# Mutating a minibinder against a Streptomyces AMIN-like domain

The target is an AMIN-like domain-containing protein from Streptomyces.

Target sequence: MADAPRDASRKAGEGRGADVTELAALTEVRVGVHDTYDRVVLDFEGGAPAYTAEYVEALHQDGSGQVVPVEGEHRIMIVLDRARPEHPDREFDPGPRATTTSTVRGLELVSYFEGSTRFGIGVDTRRGDGRPGFRVTAGEDKLIVDIAHEAAGRTG

Starting minibinder: QKLVVTLEKTDDPNRTRVTVSFGDKSVTIIFGRNGVVSVVPNDPDIVARQEAPNKVEVDIADYTVLVTVTLDEEGDFEVSPRYRRRQ

Co-folded model of the target and the binder:
């Protein structure tokens, strides 16, 4: 469905399941603009991993704890279980100069540490007092993150 | 100054606009469903090279940016930008 997501609360999913122990590889990040939401797609080899996604006050790297800056008034952290980035080196950096759309302001590969990958999405809202709703849909080899253009309901 | 890649809808649903900018320098690329339609830089120092129907490589400031545009399962445009520092 094309309706904008309304719920800004934490999301979690099992993806390919716990019995797949091999690391998935995050191979691509794609961004699209829809009428009422922006779509961020994370593509994988080895199946879509288990994940959590939630708004956070800062994007902390796993292990070091260092904060990774990202553009936007709010930020969603996505933690990918048993997944690694496939990008060949840090010299060909796919962010922090992330794609700007109507809501998404930045994309960051936050960290890889001991089988866990953290990915960050920076977003703005028009009002500054509300977080856009978002949803996560798992495909066979991808995670789709849709982020509303308008802020979520008043309670949040 | 920051390197920014922006994806925007156009009035034509069969086309999308990707802008690659650094400061006041920019290139506007229009992609159609069959590939690049136009590439319009605002500065002669910007070099854009069509690498494939759906891929444009842009040299801008100290960066080379590869812009790839694909269609999702619903036929909507998606962009995958990558960049590196020029040597």
């Amino acid at each position: 469905m094309a309706d904008a997501p309304r719920d800004a609360s934490r999301k979690a999913g099992e993806g390919r399941g716990a019995d797949v122990t091999e690391l998935a590889a995050l191979t691509e990040v794609r961004v699209g603009v829809h009428d009422t939401y922006d779509r961020v797609v994370l593509d994988f080899e080895g199946g879509a991993p288990a994940y959590t996604a939630e708004y956070v006050e800062a994007l902390h790297q796993d292990g070091s704890g260092q904060v990774v800056p990202v553009e936007g008034e709010h930020r969603i952290m996505i933690v990918l279980d048993r997944a690694r980035p496939e990008h060949p080196d840090r010299e060909f950096d796919p962010g922090p100069r992330a794609t700007t759309t109507s809501t998404v302001r930045g994309l960051e590969l936050v960290s890889y540490f001991e089988g866990s990958t953290r990915f960050g999405i920076g977003v703005d809202t028009r009002r500054g007092d509300g977080r856009p709703g978002f949803r996560v849909t798992a495909g066979e080899d991808k995670l789709i993150v849709d982020i509303a253009h308008e802020a979520a309901g008043r309670t949040g | 100054q920051k390197l920014v890649v922006t994806l925007e809808k156009t009035d034509d649903p069969n086309r999308t606009r990707v802008t690659v900018s650094f400061g006041d320098k920019s290139v506007t690329i229009i992609f159609g469903r069959n590939g690049v339609v136009s590439v319009v830089p605002n500065d002669p120092d910007i070099v854009a090279r069509q690498e494939a129907p759906n891929k444009v490589e842009v040299d801008i400031a100290d960066y080379t940016v590869l812009v790839t545009v694909t269609l999702d399962e619903e036929g909507d445009f998606e962009v995958s930008p990558r960049y590196r520092r020029r040597q």

All structures here are models, and every gain, loss or lack of change is a computational estimate rather than a measurement.

## Design 1: K to E at position 2, L to F at position 3

Changing K to E at position 2 and L to F at position 3 leaves predicted binding about the same. Near the binder's N-terminus, K2 forms a salt bridge with target E71, whereas E2 pairs with target R97, so one ion pair seems to replace another. F3 rests against R97, which L3 only grazes. The starting design remains the template, the sequence on which new mutations are made.

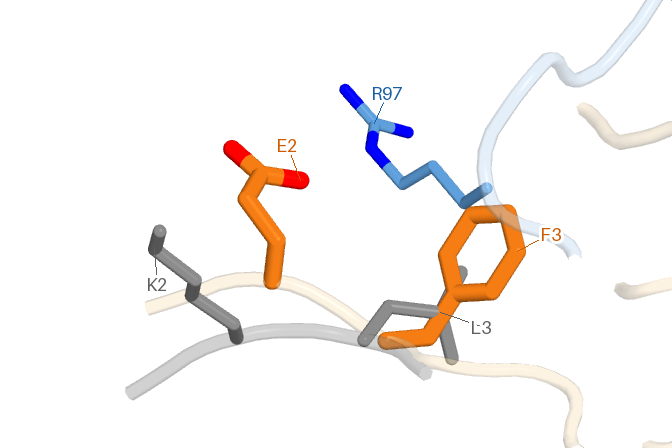
K to E at position 2 and L to F at position 3 near target R97, with old side chains gray, new ones orange and target residues blue. Throughout, dashed lines are the polar contacts of just the one model drawn; the text follows the consensus of the predictions, so the two can differ.

## Design 2: L to M at position 3

The calculation is indifferent to L to M at position 3, in the binder's first strand. The flexible methionine finds no lasting partner, but leucine had little contact to lose. Elsewhere, binder D76 gains a hydrogen bond to target H34, while binder R82 and R84 leave target F92.

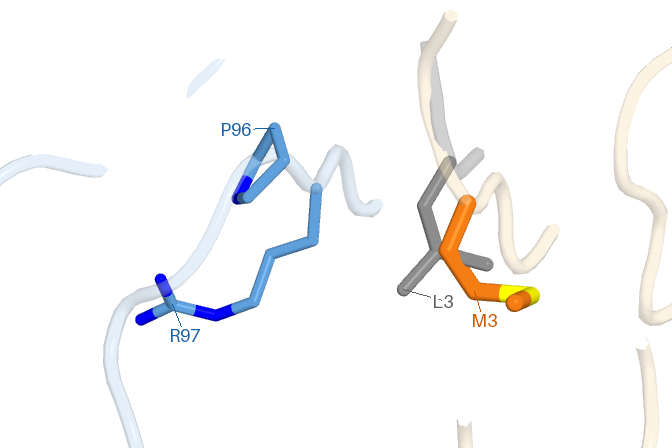
L to M at position 3, with target P96 and R97.

## Design 3: L to S at position 3

L to S at position 3 is also predicted to be neutral. The small polar serine just brushes target A98, and binder K2 loses its salt bridge to target E71. Neither that bridge nor a hydrophobic residue at position 3 appears essential, and the template stays unchanged.

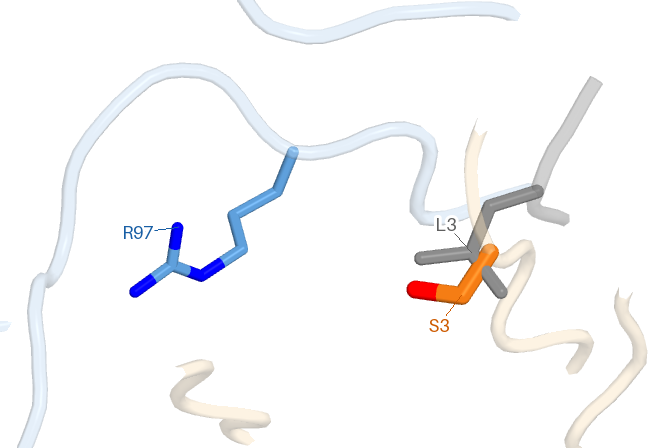
L to S at position 3, with target R97.

## Design 4: K to R at position 2, E to W at position 78

Together, K to R at position 2 and E to W at position 78 give a large predicted loss. Binder R2 gives up target E71. In the binder's eighth strand, W78 spreads across target R30, V31, G32, R39 and V41 but cannot keep the glutamate's salt bridge to R30. The bridge from binder E73 to target K142 also disappears. The ring may be too bulky, though the two mutations cannot be judged separately.

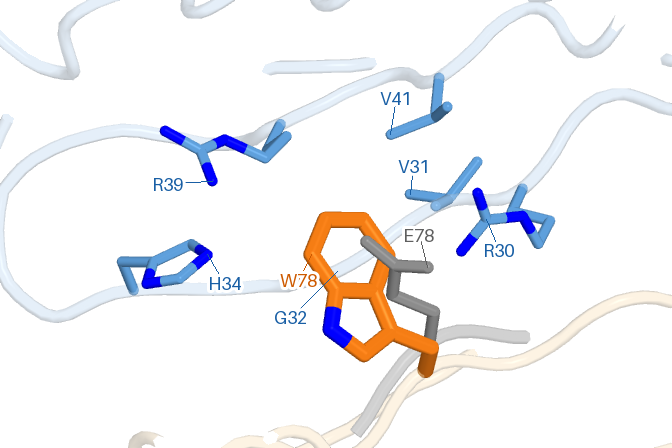
E to W at position 78, with target R30, V31, G32, H34, R39 and V41.

## Design 5: R to Y at position 82

With R to Y at position 82, predicted binding holds steady. This eighth-strand arginine forms a salt bridge with target E28 and a hydrogen bond to the backbone of target T27. Tyrosine instead hydrogen-bonds to E28 and the V29 backbone, laying its ring against target H87, F92 and P94. The added packing plausibly offsets the lost charge, and the template keeps R82.

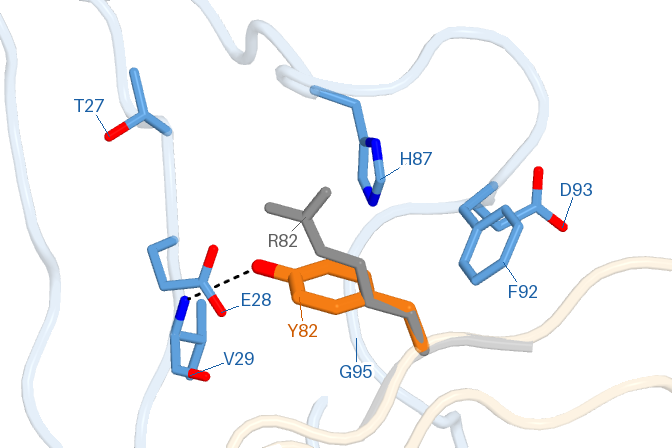
R to Y at position 82, with target T27, E28, V29, H87, F92, D93 and G95.

## Design 6: L to F at position 3, T to A at position 6

Pairing L to F at position 3 with T to A at position 6 makes no appreciable difference to the prediction. Neither new side chain in the first strand stays in contact with the target. Binder T6 had rested on target T100, a contact that seems dispensable.

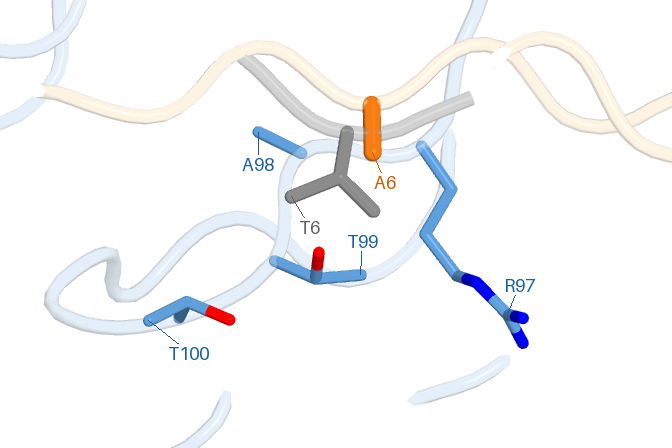
T to A at position 6, with target R97, A98, T99 and T100.

## Design 7: K to L at position 2, D to E at position 76

K to L at position 2, combined with D to E at position 76, is predicted to boost binding. Binder L2 still lies against target E71, without the salt bridge. In the eighth strand, E76 keeps the contact with target H34, despite approaching the like charge of target D35. Binder D72 and E74 both gain hydrogen bonds to H34. These may explain the improvement, although neither mutation can be credited alone. This design becomes the template.

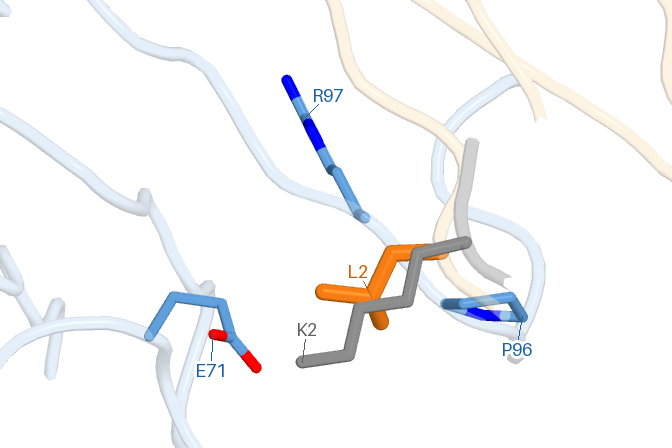
K to L at position 2, with target E71, P96 and R97.

## Design 8: V to P at position 79

The calculation strongly disfavors V to P at position 79, and yields no reliable complex. Binder V79 pairs its backbone with target V31, joining the eighth strand to a target strand. Proline has no amide hydrogen to donate and fits poorly in a sheet, so it probably disrupts this pairing.

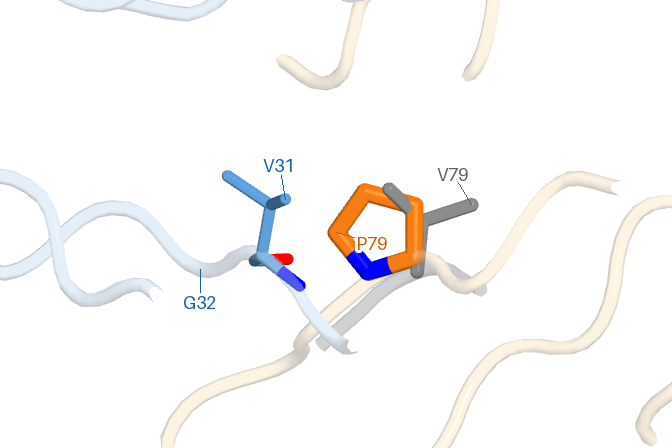
V to P at position 79, overlaid on the template's pose, with target V31 and G32.

## Design 9: K to E at position 9

K to E at position 9 is predicted to diminish binding sharply. In the loop after the binder's first strand, K9 lies along target V33 and H34 and forms a salt bridge with D35. The mutant cannot be placed with confidence, but reversing the charge would presumably turn that attraction into repulsion.

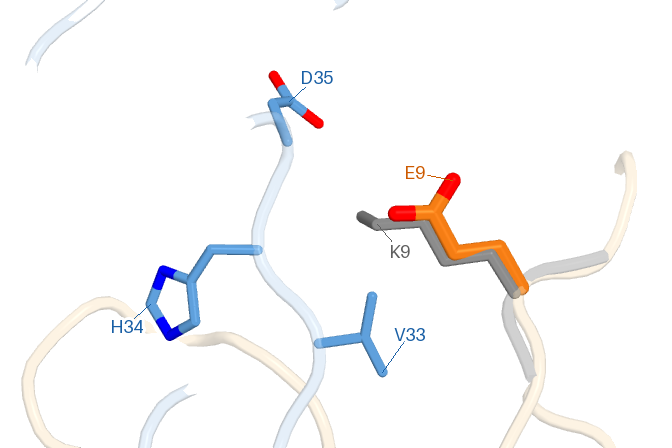
K to E at position 9, overlaid on the template's pose, with target V33, H34 and D35.

## Design 10: E to D at position 78, Y to D at position 83

A large predicted loss follows E to D at position 78 with Y to D at position 83. No dependable binding mode emerges. The shorter acid at 78 may reach target R30 less well, while D83 removes a ring that covers target G95 and P96 and brings negative charge near target D93. Either eighth-strand mutation could be responsible.

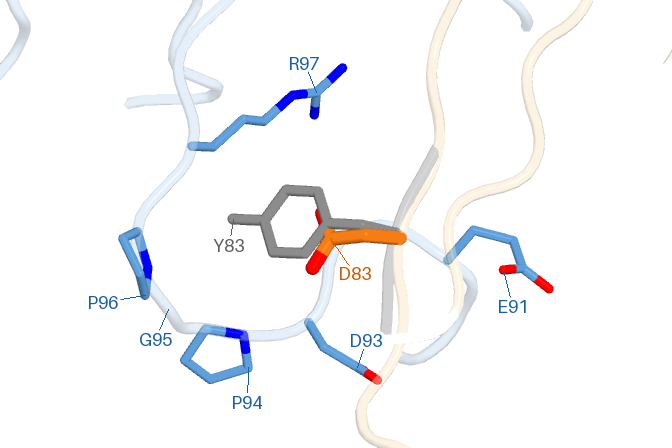
Y to D at position 83, overlaid on the template's pose, with target E91 and D93 through R97.

## Design 11: E to T at position 76, S to N at position 80

E to T at position 76 and S to N at position 80 are heavily disfavored by the calculation. Binder S80 hydrogen-bonds to target E28 and the V29 backbone, whereas N80 bonds to the backbone of target V31, and T76 only skims target M1 and H34. The binder shifts, pulling its K9 away from target V33 and D35. Asparagine may not fit the serine's niche, but the threonine could also contribute.

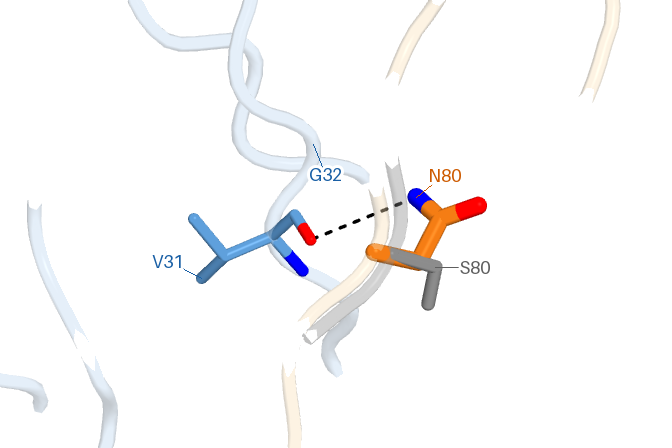
S to N at position 80, with the old binder overlaid on the new pose and target V31 and G32.

## Design 12: L to Q at position 2, E to R at position 76

Introducing L to Q at position 2 and E to R at position 76 is predicted to diminish binding. Binder Q2 makes only glancing contact with target E71 and R97. R76 still meets target H34 and removes the like-charge pairing with D35, yet binder D72 and E74 lose their hydrogen bonds to H34, and binder R84 loses a bridge to target E91. The H34 bonds may matter more than relieving that repulsion.

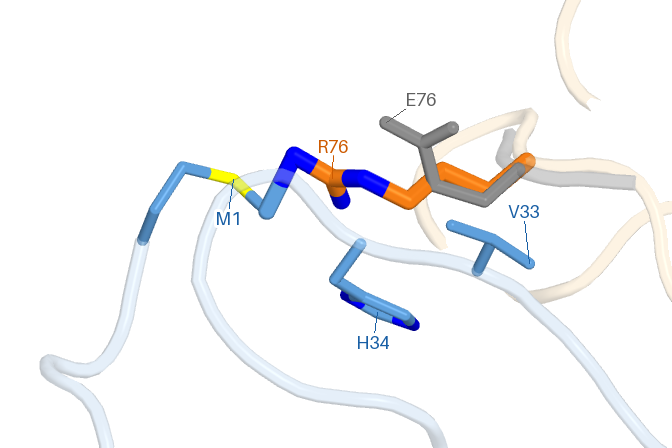
E to R at position 76, with target M1, V33 and H34.

## Design 13: L to M at position 2, E to R at position 78

For L to M at position 2 plus E to R at position 78, the predicted loss is severe, and the binder's placement becomes uncertain. Methionine is a conservative replacement for the leucine beside target E71. The likelier cause is binder R78, which would trade a salt bridge with target R30 for positive charge near both R30 and R39.

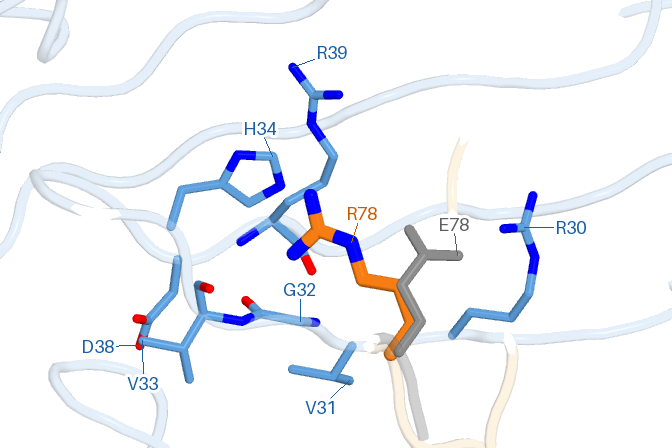
E to R at position 78, overlaid on the template's pose, with target R30 through H34, D38 and R39.

## Design 14: V to I at position 79

The calculation favors V to I at position 79. Isoleucine, also beta-branched and well suited to a strand, preserves the backbone hydrogen bond with target V31. No new contact appears, and binder R84 loses its bridge to target E91, so the contacts do not explain the gain. I79 is carried into the template.

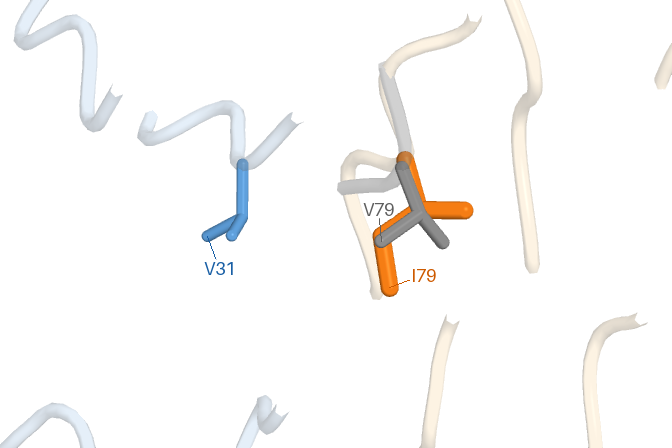
V to I at position 79, with target V31.

## Design 15: E to Y at position 8, K to I at position 9

E to Y at position 8 alongside K to I at position 9 produces a steep predicted loss, with no trustworthy model of the complex. In the template, binder E8 ends the first strand against target T101, and K9 lies on target V33 and H34. Losing the long, positive lysine near target D35 would fit the earlier result at position 9, though the tyrosine may share responsibility.

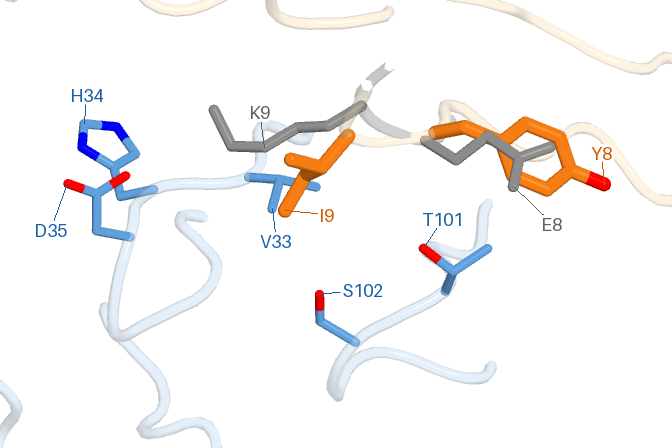
E to Y at position 8 and K to I at position 9, overlaid on the template's pose, with target V33, H34, D35, T101 and S102.

## Design 16: E to L at position 78, P to A at position 81

Combining E to L at position 78 with P to A at position 81 brings a predicted gain. Binder L78 gives up the salt bridge to target R30 and nestles against R30, R39 and V41, where the arginines' aliphatic stems can offer a nonpolar surface. Binder T70 now hydrogen-bonds to R30, although binder E74 loses its bond to target H34. A81 makes less contact with target A98 than proline did, but binder I79 now reaches it. Removing proline may also regularize the strand, so either mutation could help. Both enter the template.

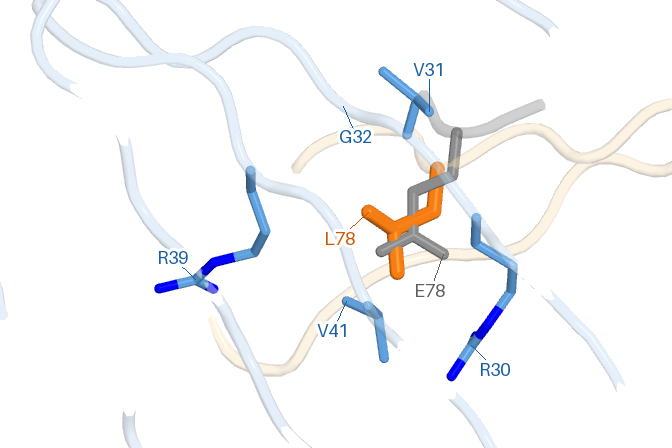
E to L at position 78, with target R30, V31, G32, R39 and V41.

## Design 17: L to Y at position 7

L to Y at position 7 is disfavored by the calculation. Like leucine, this first-strand tyrosine sits on target G32 and V33 and pairs its backbone with target T99. However, binder K9 loses target H34 and binder I79 loses target A98, suggesting that the larger ring nudges its neighbors away. The template retains L7.

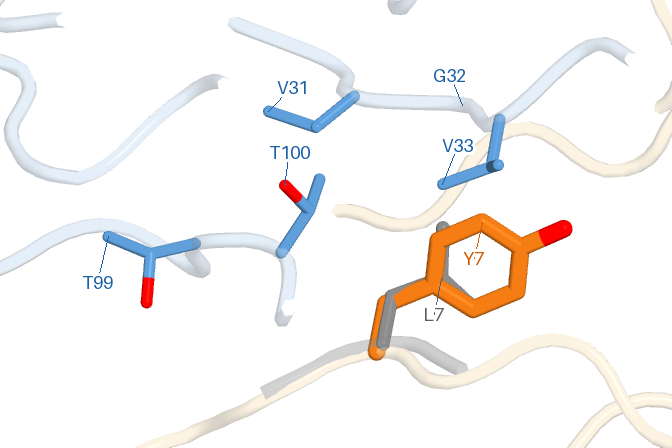
L to Y at position 7, with target V31, G32, V33, T99 and T100.

## What this target wants from a binder

Design 16 is the best overall, carrying L2, E76, L78, I79 and A81. Its interface is modelled with confidence, and its predicted binding is far better than the starting design's.

Final sequence: QLLVVTLEKTDDPNRTRVTVSFGDKSVTIIFGRNGVVSVVPNDPDIVARQEAPNKVEVDIADYTVLVTVTLDEEGEFLISARYRRRQ

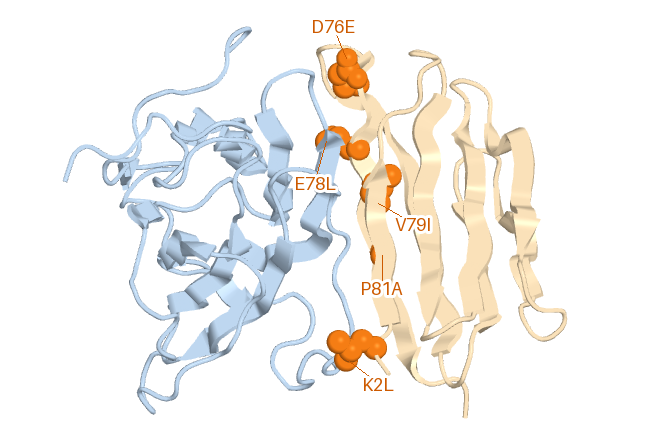
The final complex, with the target pale blue, the binder pale orange and side chains that differ from the start as orange spheres.

The predictions favor a binder that pairs backbones at two places: binder V5 and L7 with target T99, and binder I79 with target V31. Position 79 suits a beta-branched residue, preferably isoleucine, and position 7 prefers leucine to tyrosine. Leucine at 78, introduced with A81, fits the patch formed by target R30, R39 and V41.

Around this core, the models favor lysine at 9 facing target D35, and acids at 72 to 74 facing target R39 and K142, with E76 against H34. Binder S80 and R82 engage target E28, though tyrosine serves equally at 82, and binder Y83 covers target D93 and G95. Position 3 is permissive, and position 6 tolerates alanine.

The clearest things to avoid, by these predictions, are proline at 79 and an acid at 9. Tryptophan, aspartate or arginine at 78, threonine or arginine at 76, asparagine at 80, aspartate at 83, tyrosine at 8 and isoleucine at 9 are also suspect, but each appears only alongside another mutation.